# Fitting a nanobody to a DUF222 protein

The nanobody covers a largely helical surface where leucines lie among charged side chains, beside a short acidic loop. This surface belongs to a DUF222 domain-containing protein from Actinomycetes, possibly shown here as a single domain.

Target sequence: MPGAGYPEDAPLEDTMSTRADHGHELIPRPEPTPEALRAALAVVAPGRLTEMRAGKDEAFAKAVQWQSLSPVQSWVLLWARDIEIARRPDLSTRYVRARADLEHEDPLIAESALRDLGAVLDEAMNV

Starting nanobody: EVQLVESGGGLVQPGGSLRLSCAASGVTFSDTIMGWFRQAPGKGREFVATHRRSASGTRTNYADSVKGRFTISRDNAGNSVYLQMNSLRAEDTAVYYCLFVNLGPDSGQLVSWYWGQGTQVTVSS

Co-folded model of the target and the binder:
Amino acid sequence: MPGAGYPEDAPLEDTMSTRADHGHELIPRPEPTPEALRAALAVVAPGRLTEMRAGKDEAFAKAVQWQSLSPVQSWVLLWARDIEIARRPDLSTRYVRARADLEHEDPLIAESALRDLGAVLDEAMNV
Amino acid sequence: EVQLVESGGGLVQPGGSLRLSCAASGVTFSDTIMGWFRQAPGKGREFVATHRRSASGTRTNYADSVKGRFTISRDNAGNSVYLQMNSLRAEDTAVYYCLFVNLGPDSGQLVSWYWGQGTQVTVSS
């Protein structure tokens, strides 16, 4: 699926729709494979493609060196998490806000931001 | 890959003290948060204390339930965090989990988020 296709979700779904993540997602969730993840990233965050490729090269080099698939599996999981956040505006908005609020001078706001950040990451990882 | 090694848990009488330690291996720190959460049986994971170390300085935060009794600190290299727990109470009984967050460079790099395996603290009354 090449190109800049966008799902046109609607503010028209502002009602209490129980259509889970689909009414608020830019693209469907990709399969957890390198090819599907790269295709998804090209749509939702193309500026990170170079980072993804470099990390893949490193993960495969480590897999050969260590004779273990663990680095490749970690690479897949972490990119699937980041793409889940990027494809869902509800998650990406929370992530950006929480990340910025970590700098807040009020310690209660900064602590709350840390909890929010953890919650976003957990939600993205457990899909 | 980051590994967190917690230590210092155990059994202590009410009013006693314990010092938890958490060492992060395989990492270099420039802007990081380390800290402690705890989980009692049948409850969710509860914030205890955090220590942020960044270019602009350090910041500590505590849950209201532990203020004045617990003190979080971090070694100069930033690889280890400690929780001095004084005046322990039965309600402090929980598994204490070390948290490590590497905030990465500002230009959009990933937040790395790791939990330790947990260390049991039991305050017997």

Every structure and every verdict on binding here is computed rather than measured. Residues are numbered sequentially along each chain, without an antibody scheme. Each variant mutates the current lead, the best nanobody so far, and is compared with it.

## 1. What do D31→L, G108→L and W113→D do?

The calculation strongly disfavors them and finds no reliable pose. Binder W113 had packed against target L114, L117, G118 and L121. Aspartate probably suits that nonpolar patch poorly, though the other mutations may contribute.

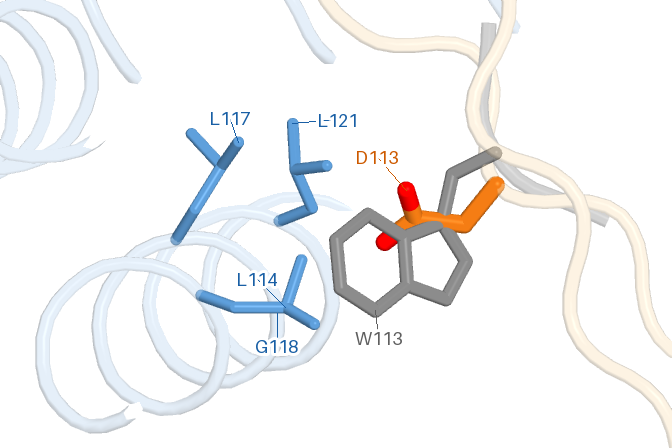
W113→D overlaid on the lead's pose near target L114, L117, G118 and L121, with the old side chain gray, the new orange and the target blue. Dashes in these pictures mark polar contacts in a single prediction; the text follows the consensus of the predictions, so the two can differ.

## 2. How do I33→L and L99→V fare?

They are expected to hurt badly. Binder I33 had rested on target L114, which binder L99 only grazed, and the nanobody's placement is now uncertain. Both mutations stay hydrophobic, so shape may matter here.

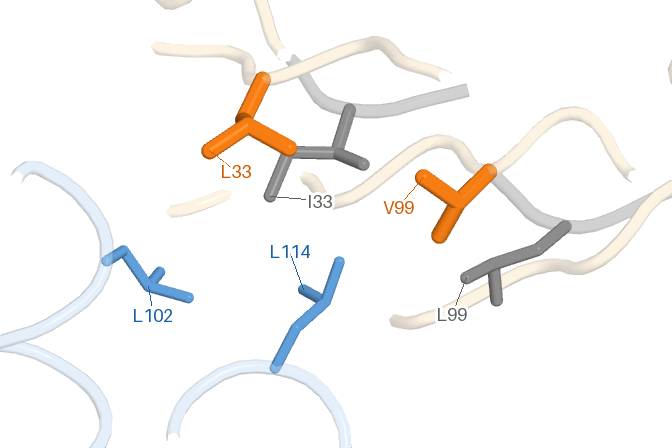
I33→L and L99→V with target L102 and L114.

## 3. What about R59→F with V111→Q?

This pair is heavily disfavored by the calculation, leaving no dependable pose. Phenylalanine cannot replace binder R59's hydrogen bond to the target H104 backbone. Glutamine brings a longer, polar chain where valine packed against target Y95, R99, L117 and L121. Either could be responsible.

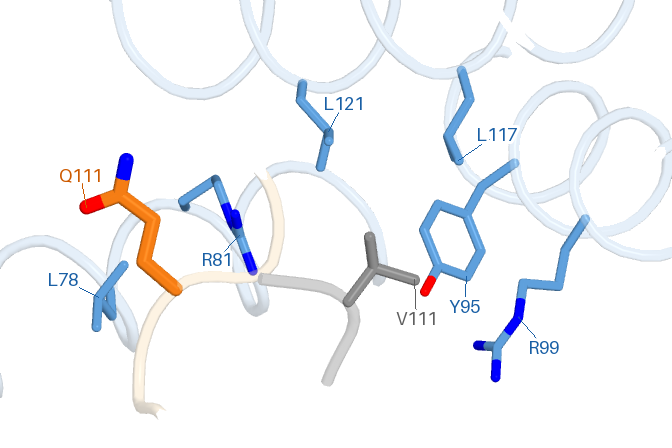
V111→Q overlaid on the lead's pose near target Y95, R99, L117 and L121.

## 4. What follows from R52→L and S107→T?

They are expected to help, and the variant becomes the current lead. Binder residue 52 trades a salt bridge with target E103 and a hydrogen bond to target L102 for packing on E103. Binder S54 gains a hydrogen bond to that glutamate, and binder D31's like charge no longer sits near it, which may compensate. Binder residue 107 makes no steady contact either way.

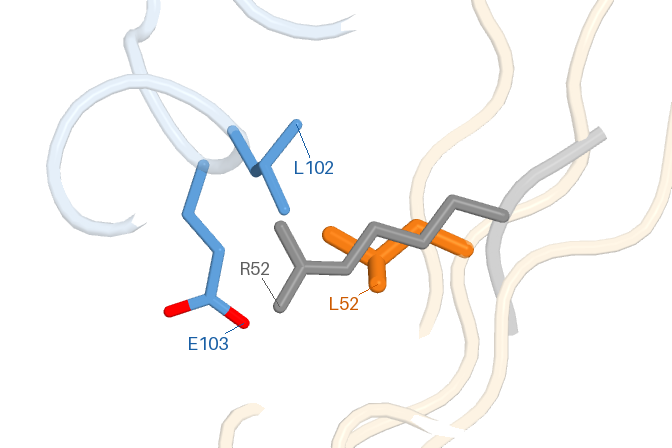
R52→L with target L102 and E103.

## 5. How do Q109→S and V111→T compare?

The calculation disfavors them. Binder V111 had backbone hydrogen bonds to target R81 and Y95 and packed on target Y95 and L117. Threonine merely brushes R81, and the pose shifts. Binder residue 109 touches lightly before and after, making the lost valine the likelier cause.

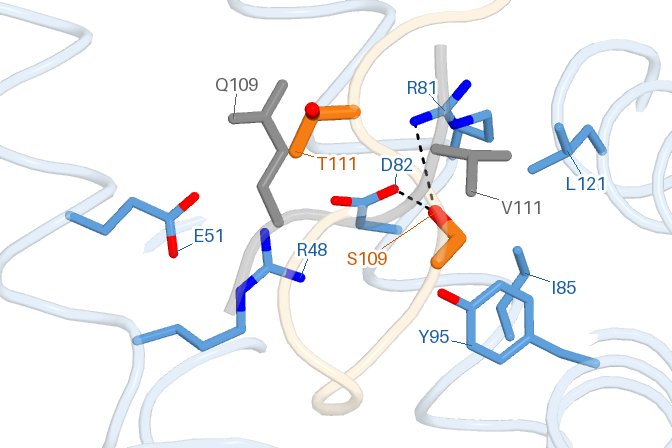
V111→T and Q109→S with target R48, R81 and Y95.

## 6. What if G108→L accompanies V111→T?

This combination is expected to hurt greatly. The pose shifts, and although the new residues form backbone hydrogen bonds to target R48 and R81 respectively, valine's packing is gone. Threonine's hydroxyl may be unwelcome in that nonpolar spot.

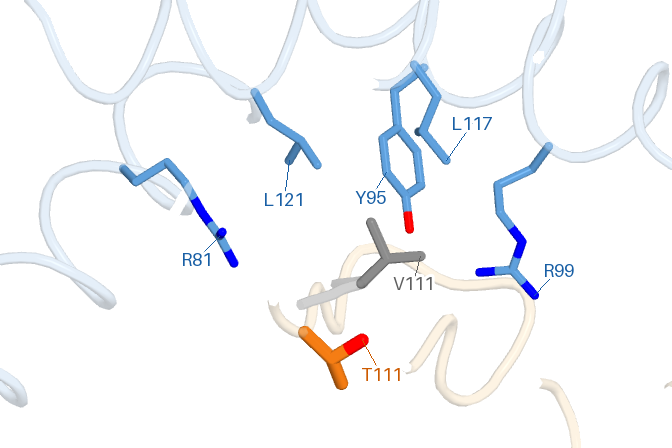
V111→T with target R81, Y95 and L117.

## 7. What happens with G108→L, L110→R and V111→T?

The trio is strongly disfavored by the calculation and cannot be placed confidently. Binder L110 had packed on target D82, I85 and Y95, so two neighboring hydrophobic side chains disappear together. Their effects cannot be separated.

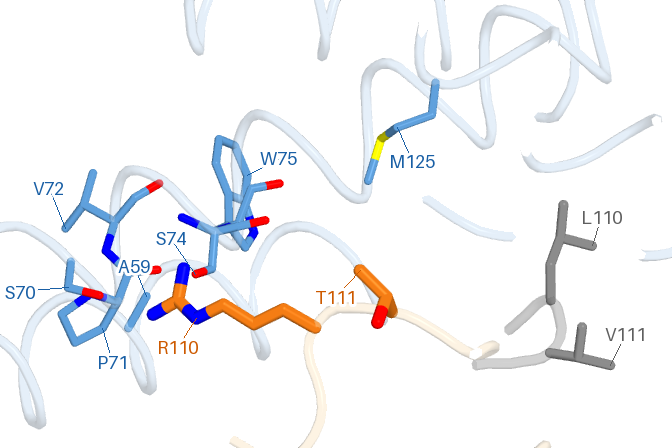
L110→R and V111→T overlaid on the lead's pose, with target S70, P71, V72, S74 and W75.

## 8. And Q109→S, L110→R and V111→T?

These are also expected to hurt severely, and no trustworthy pose emerges. Every variant carrying V111→T has lost ground, which casts suspicion on it without isolating it.

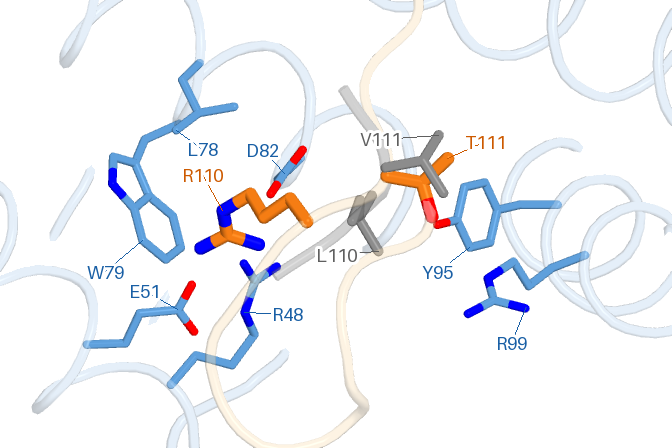
L110→R and V111→T overlaid on the lead's pose near target L78, W79, D82 and Y95.

## 9. What comes of L52→R, N102→A and L110→R?

Favored by the calculation, this variant becomes the current lead. Binder R52 regains its salt bridge with target E103. Where leucine only packed, binder R110 forms a salt bridge with target D82, lies against target L78 and W79, and hydrogen-bonds to the L78 backbone. These gains plausibly outweigh repulsion from target R48 and R81. Binder residue 102 has no steady contact in either form.

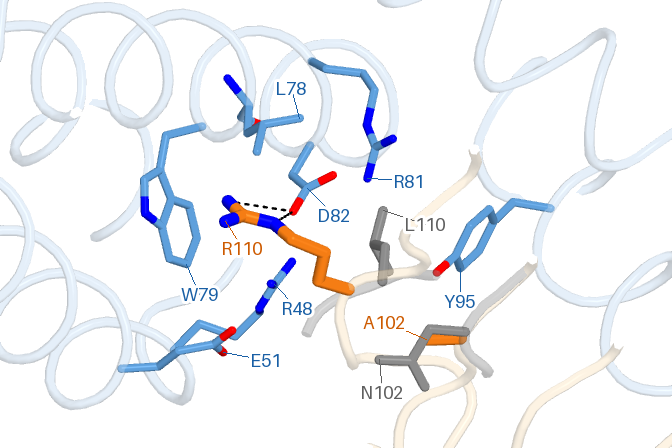
L110→R and N102→A with target L78, W79, R81 and D82.

## 10. How does G108→L pair with Q109→S?

The pair is expected to help and is carried into the current lead. Binder S109 keeps the backbone hydrogen bonds to target Y95 and R99, while L108 loses glycine's bond to target R48 and touches only lightly. The benefit may be indirect: binder R59, L103 and V111 gain contacts with target E105, R99 and Y95, respectively.

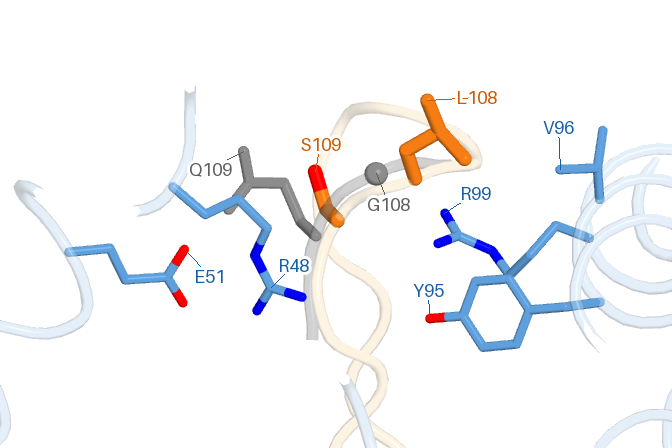
Q109→S and G108→L with target R48, Y95, V96 and R99.

## 11. What do I33→T, S109→N and R110→G change?

The calculation disfavors them by a wide margin. Glycine gives up the salt bridge to target D82 and the packing on target L78 and W79, while threonine scarcely reaches target L114. Binder N109 keeps its backbone bonds, so the other two mutations look more responsible.

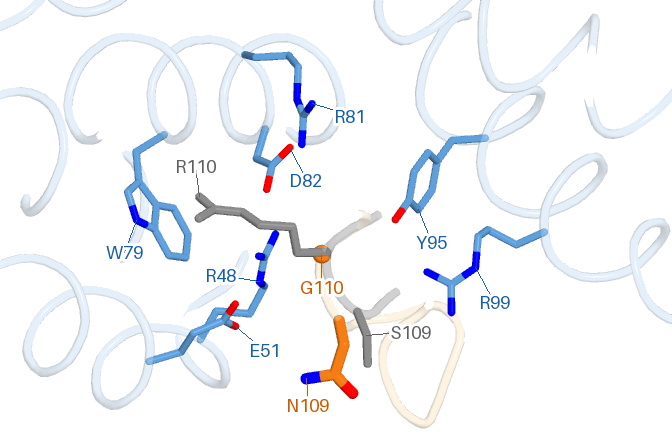
R110→G and S109→N with target W79, D82, Y95 and R99.

## 12. What is the effect of R59→V and L103→E?

They are expected to hurt considerably, and the pose becomes uncertain. Valine cannot reproduce binder R59's hydrogen bonds to the backbone of target H104 and E105. Glutamate puts a charge where leucine packed on target R99 and L102.

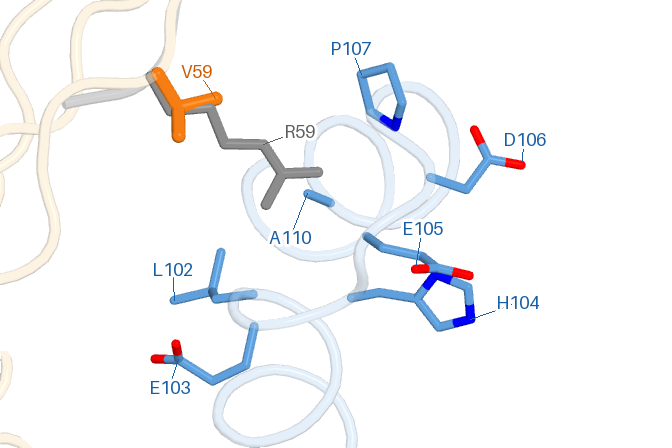
R59→V overlaid on the lead's pose near target H104, E105 and P107.

## 13. Where do L103→N and R110→E take the design?

The result is sharply disfavored by the calculation, with no convincing placement. Glutamate would face target D82 with a like charge, and asparagine is probably a poor substitute for leucine against target L102.

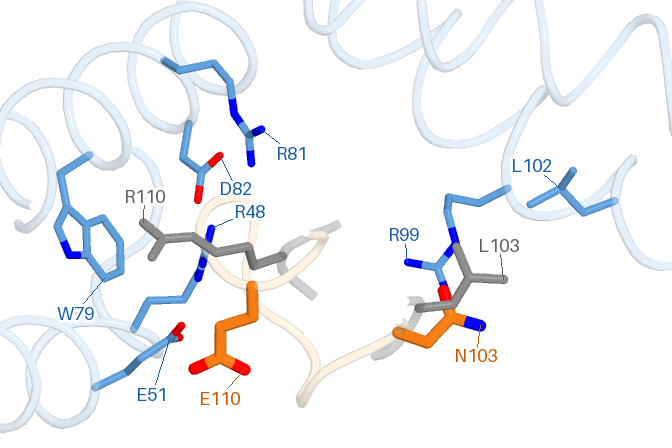
R110→E and L103→N overlaid on the lead's pose near target D82, R99 and L102.

## 14. How about I33→V and R110→T?

Together they are expected to hurt substantially. Binder T110 hydrogen-bonds to target R48 and D82 and still meets target L78, but lacks arginine's salt bridge and packing on target W79. Binder V33 only skims target L114. Both replacements may be too short.

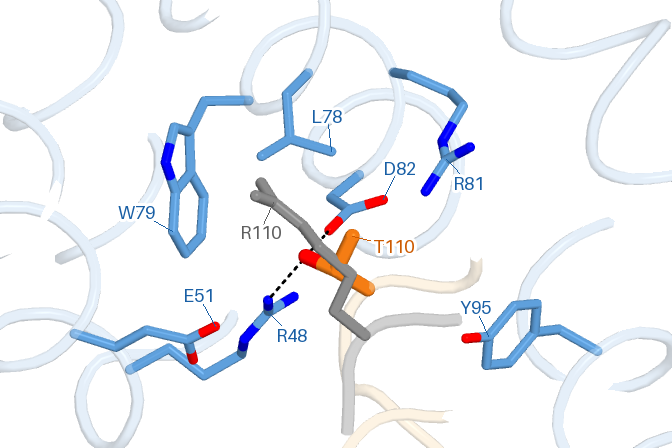
R110→T with target R48, L78, W79 and D82.

## 15. What results from I33→V, R52→V and V111→L?

The calculation strongly disfavors the set and settles on no pose. Binder V52 cannot form a salt bridge with target E103, and V33 has less reach toward target L114. Leucine might also crowd valine's niche among target Y95, L117 and L121.

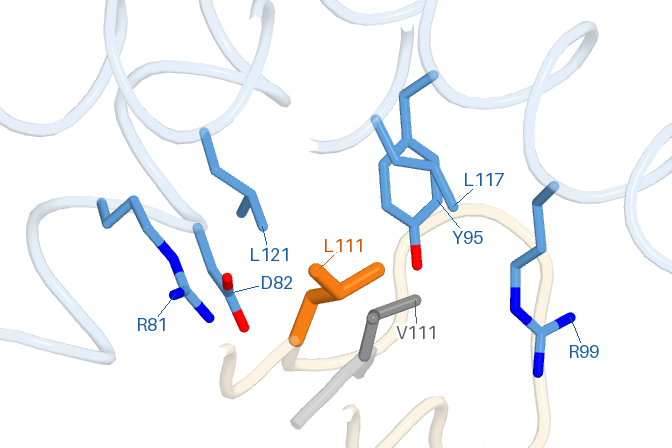
V111→L with target Y95, L117 and L121.

## 16. How do I33→P, T50→S and L108→D perform?

They are expected to hurt a great deal, leaving the placement unresolved. Binder I33 had packed on target L114, whereas binder T50 and L108 made only glancing contacts. Proline may distort CDR1, but the contacts cannot establish the cause.

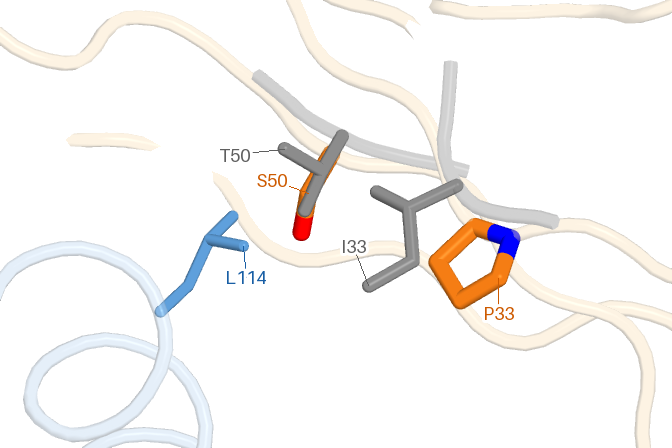
I33→P and T50→S overlaid on the lead's pose near target L114.

## 17. What do L108→F and R110→K bring?

This variant is heavily disfavored by the calculation. Phenylalanine gains packing on target V96, but lysine keeps neither the salt bridge with target D82 nor the packing on target L78 and W79. Positive charge alone seems insufficient, and arginine's broad, flat tip may matter.

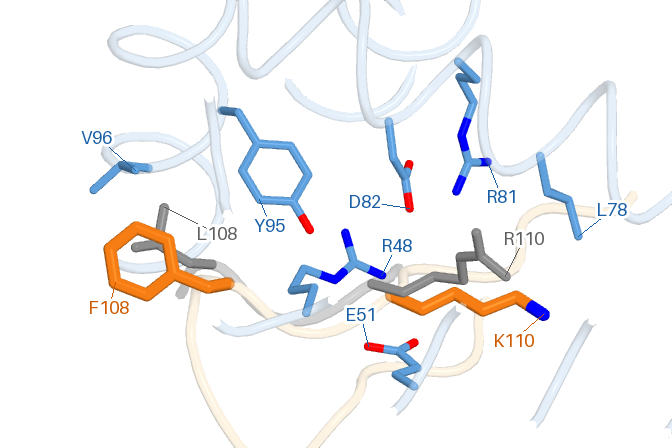
R110→K and L108→F with target L78, D82 and V96.

## 18. What happens with D106→S, L108→G and R110→L?

They are expected to hurt markedly. Binder S106 retains a backbone bond to target R99, and G108 regains one to target R48. Binder L110 packs on target L78, W79 and D82 but cannot form the salt bridge. That loss may contribute, as may the contacts that binder T107 and S109 lose with target R99.

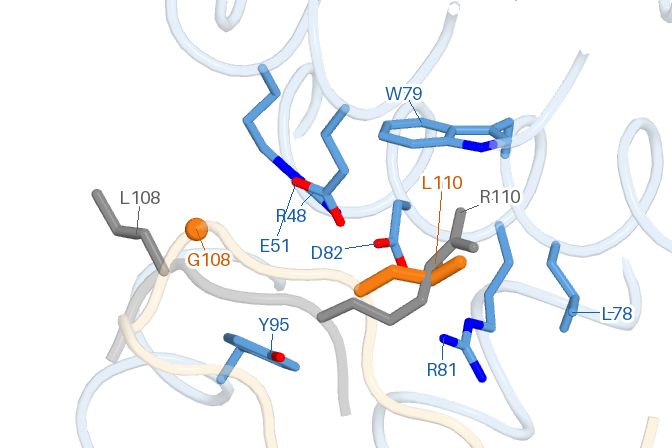
R110→L and L108→G with target R48, L78, W79 and D82.

## The best design and what the target wants

Variant 10 is the best overall, with a confidently modelled interface, and the calculation favors it strongly over the start. It carries N102→A, S107→T, G108→L, Q109→S and L110→R, all in CDR3.

Final nanobody: EVQLVESGGGLVQPGGSLRLSCAASGVTFSDTIMGWFRQAPGKGREFVATHRRSASGTRTNYADSVKGRFTISRDNAGNSVYLQMNSLRAEDTAVYYCLFVALGPDTLSRVSWYWGQGTQVTVSS

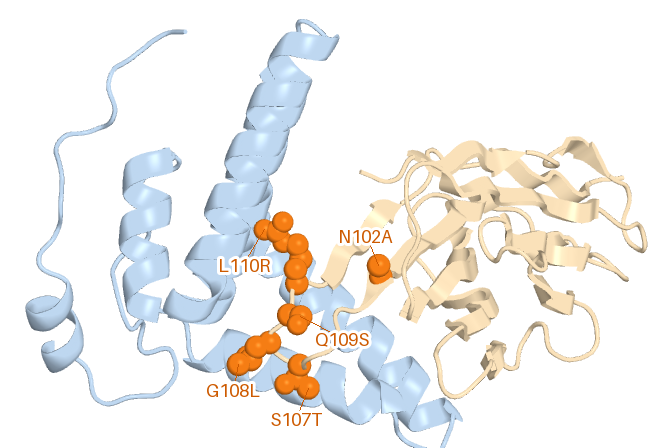
The final complex, with the target pale blue, the binder pale orange and side chains that differ from the start as orange spheres.

Because mutations always came in groups, preferences at single positions are inferences. The predictions favor well-fitted hydrophobic side chains against the target's leucines: binder I33 on L114, binder L103 on L102, and binder V111 and W113 on L117 and L121.

Around these, they favor arginines. Binder R110 pairs with target D82 while packing on target L78 and W79, and binder R59 bonds to the backbone of target H104 and E105. Binder R52 pairs with target E103, although leucine also appears there in a favored variant. The CDR3 backbone adds hydrogen bonds to target R81, Y95 and R99.

The predictions argue against polar replacements at binder positions 103, 111 and 113, and against giving up binder R59 or R110. Even conservative mutations such as I33→V, V111→L and R110→K appear only in disfavored variants, suggesting that this surface asks for the right shape as well as the right chemistry.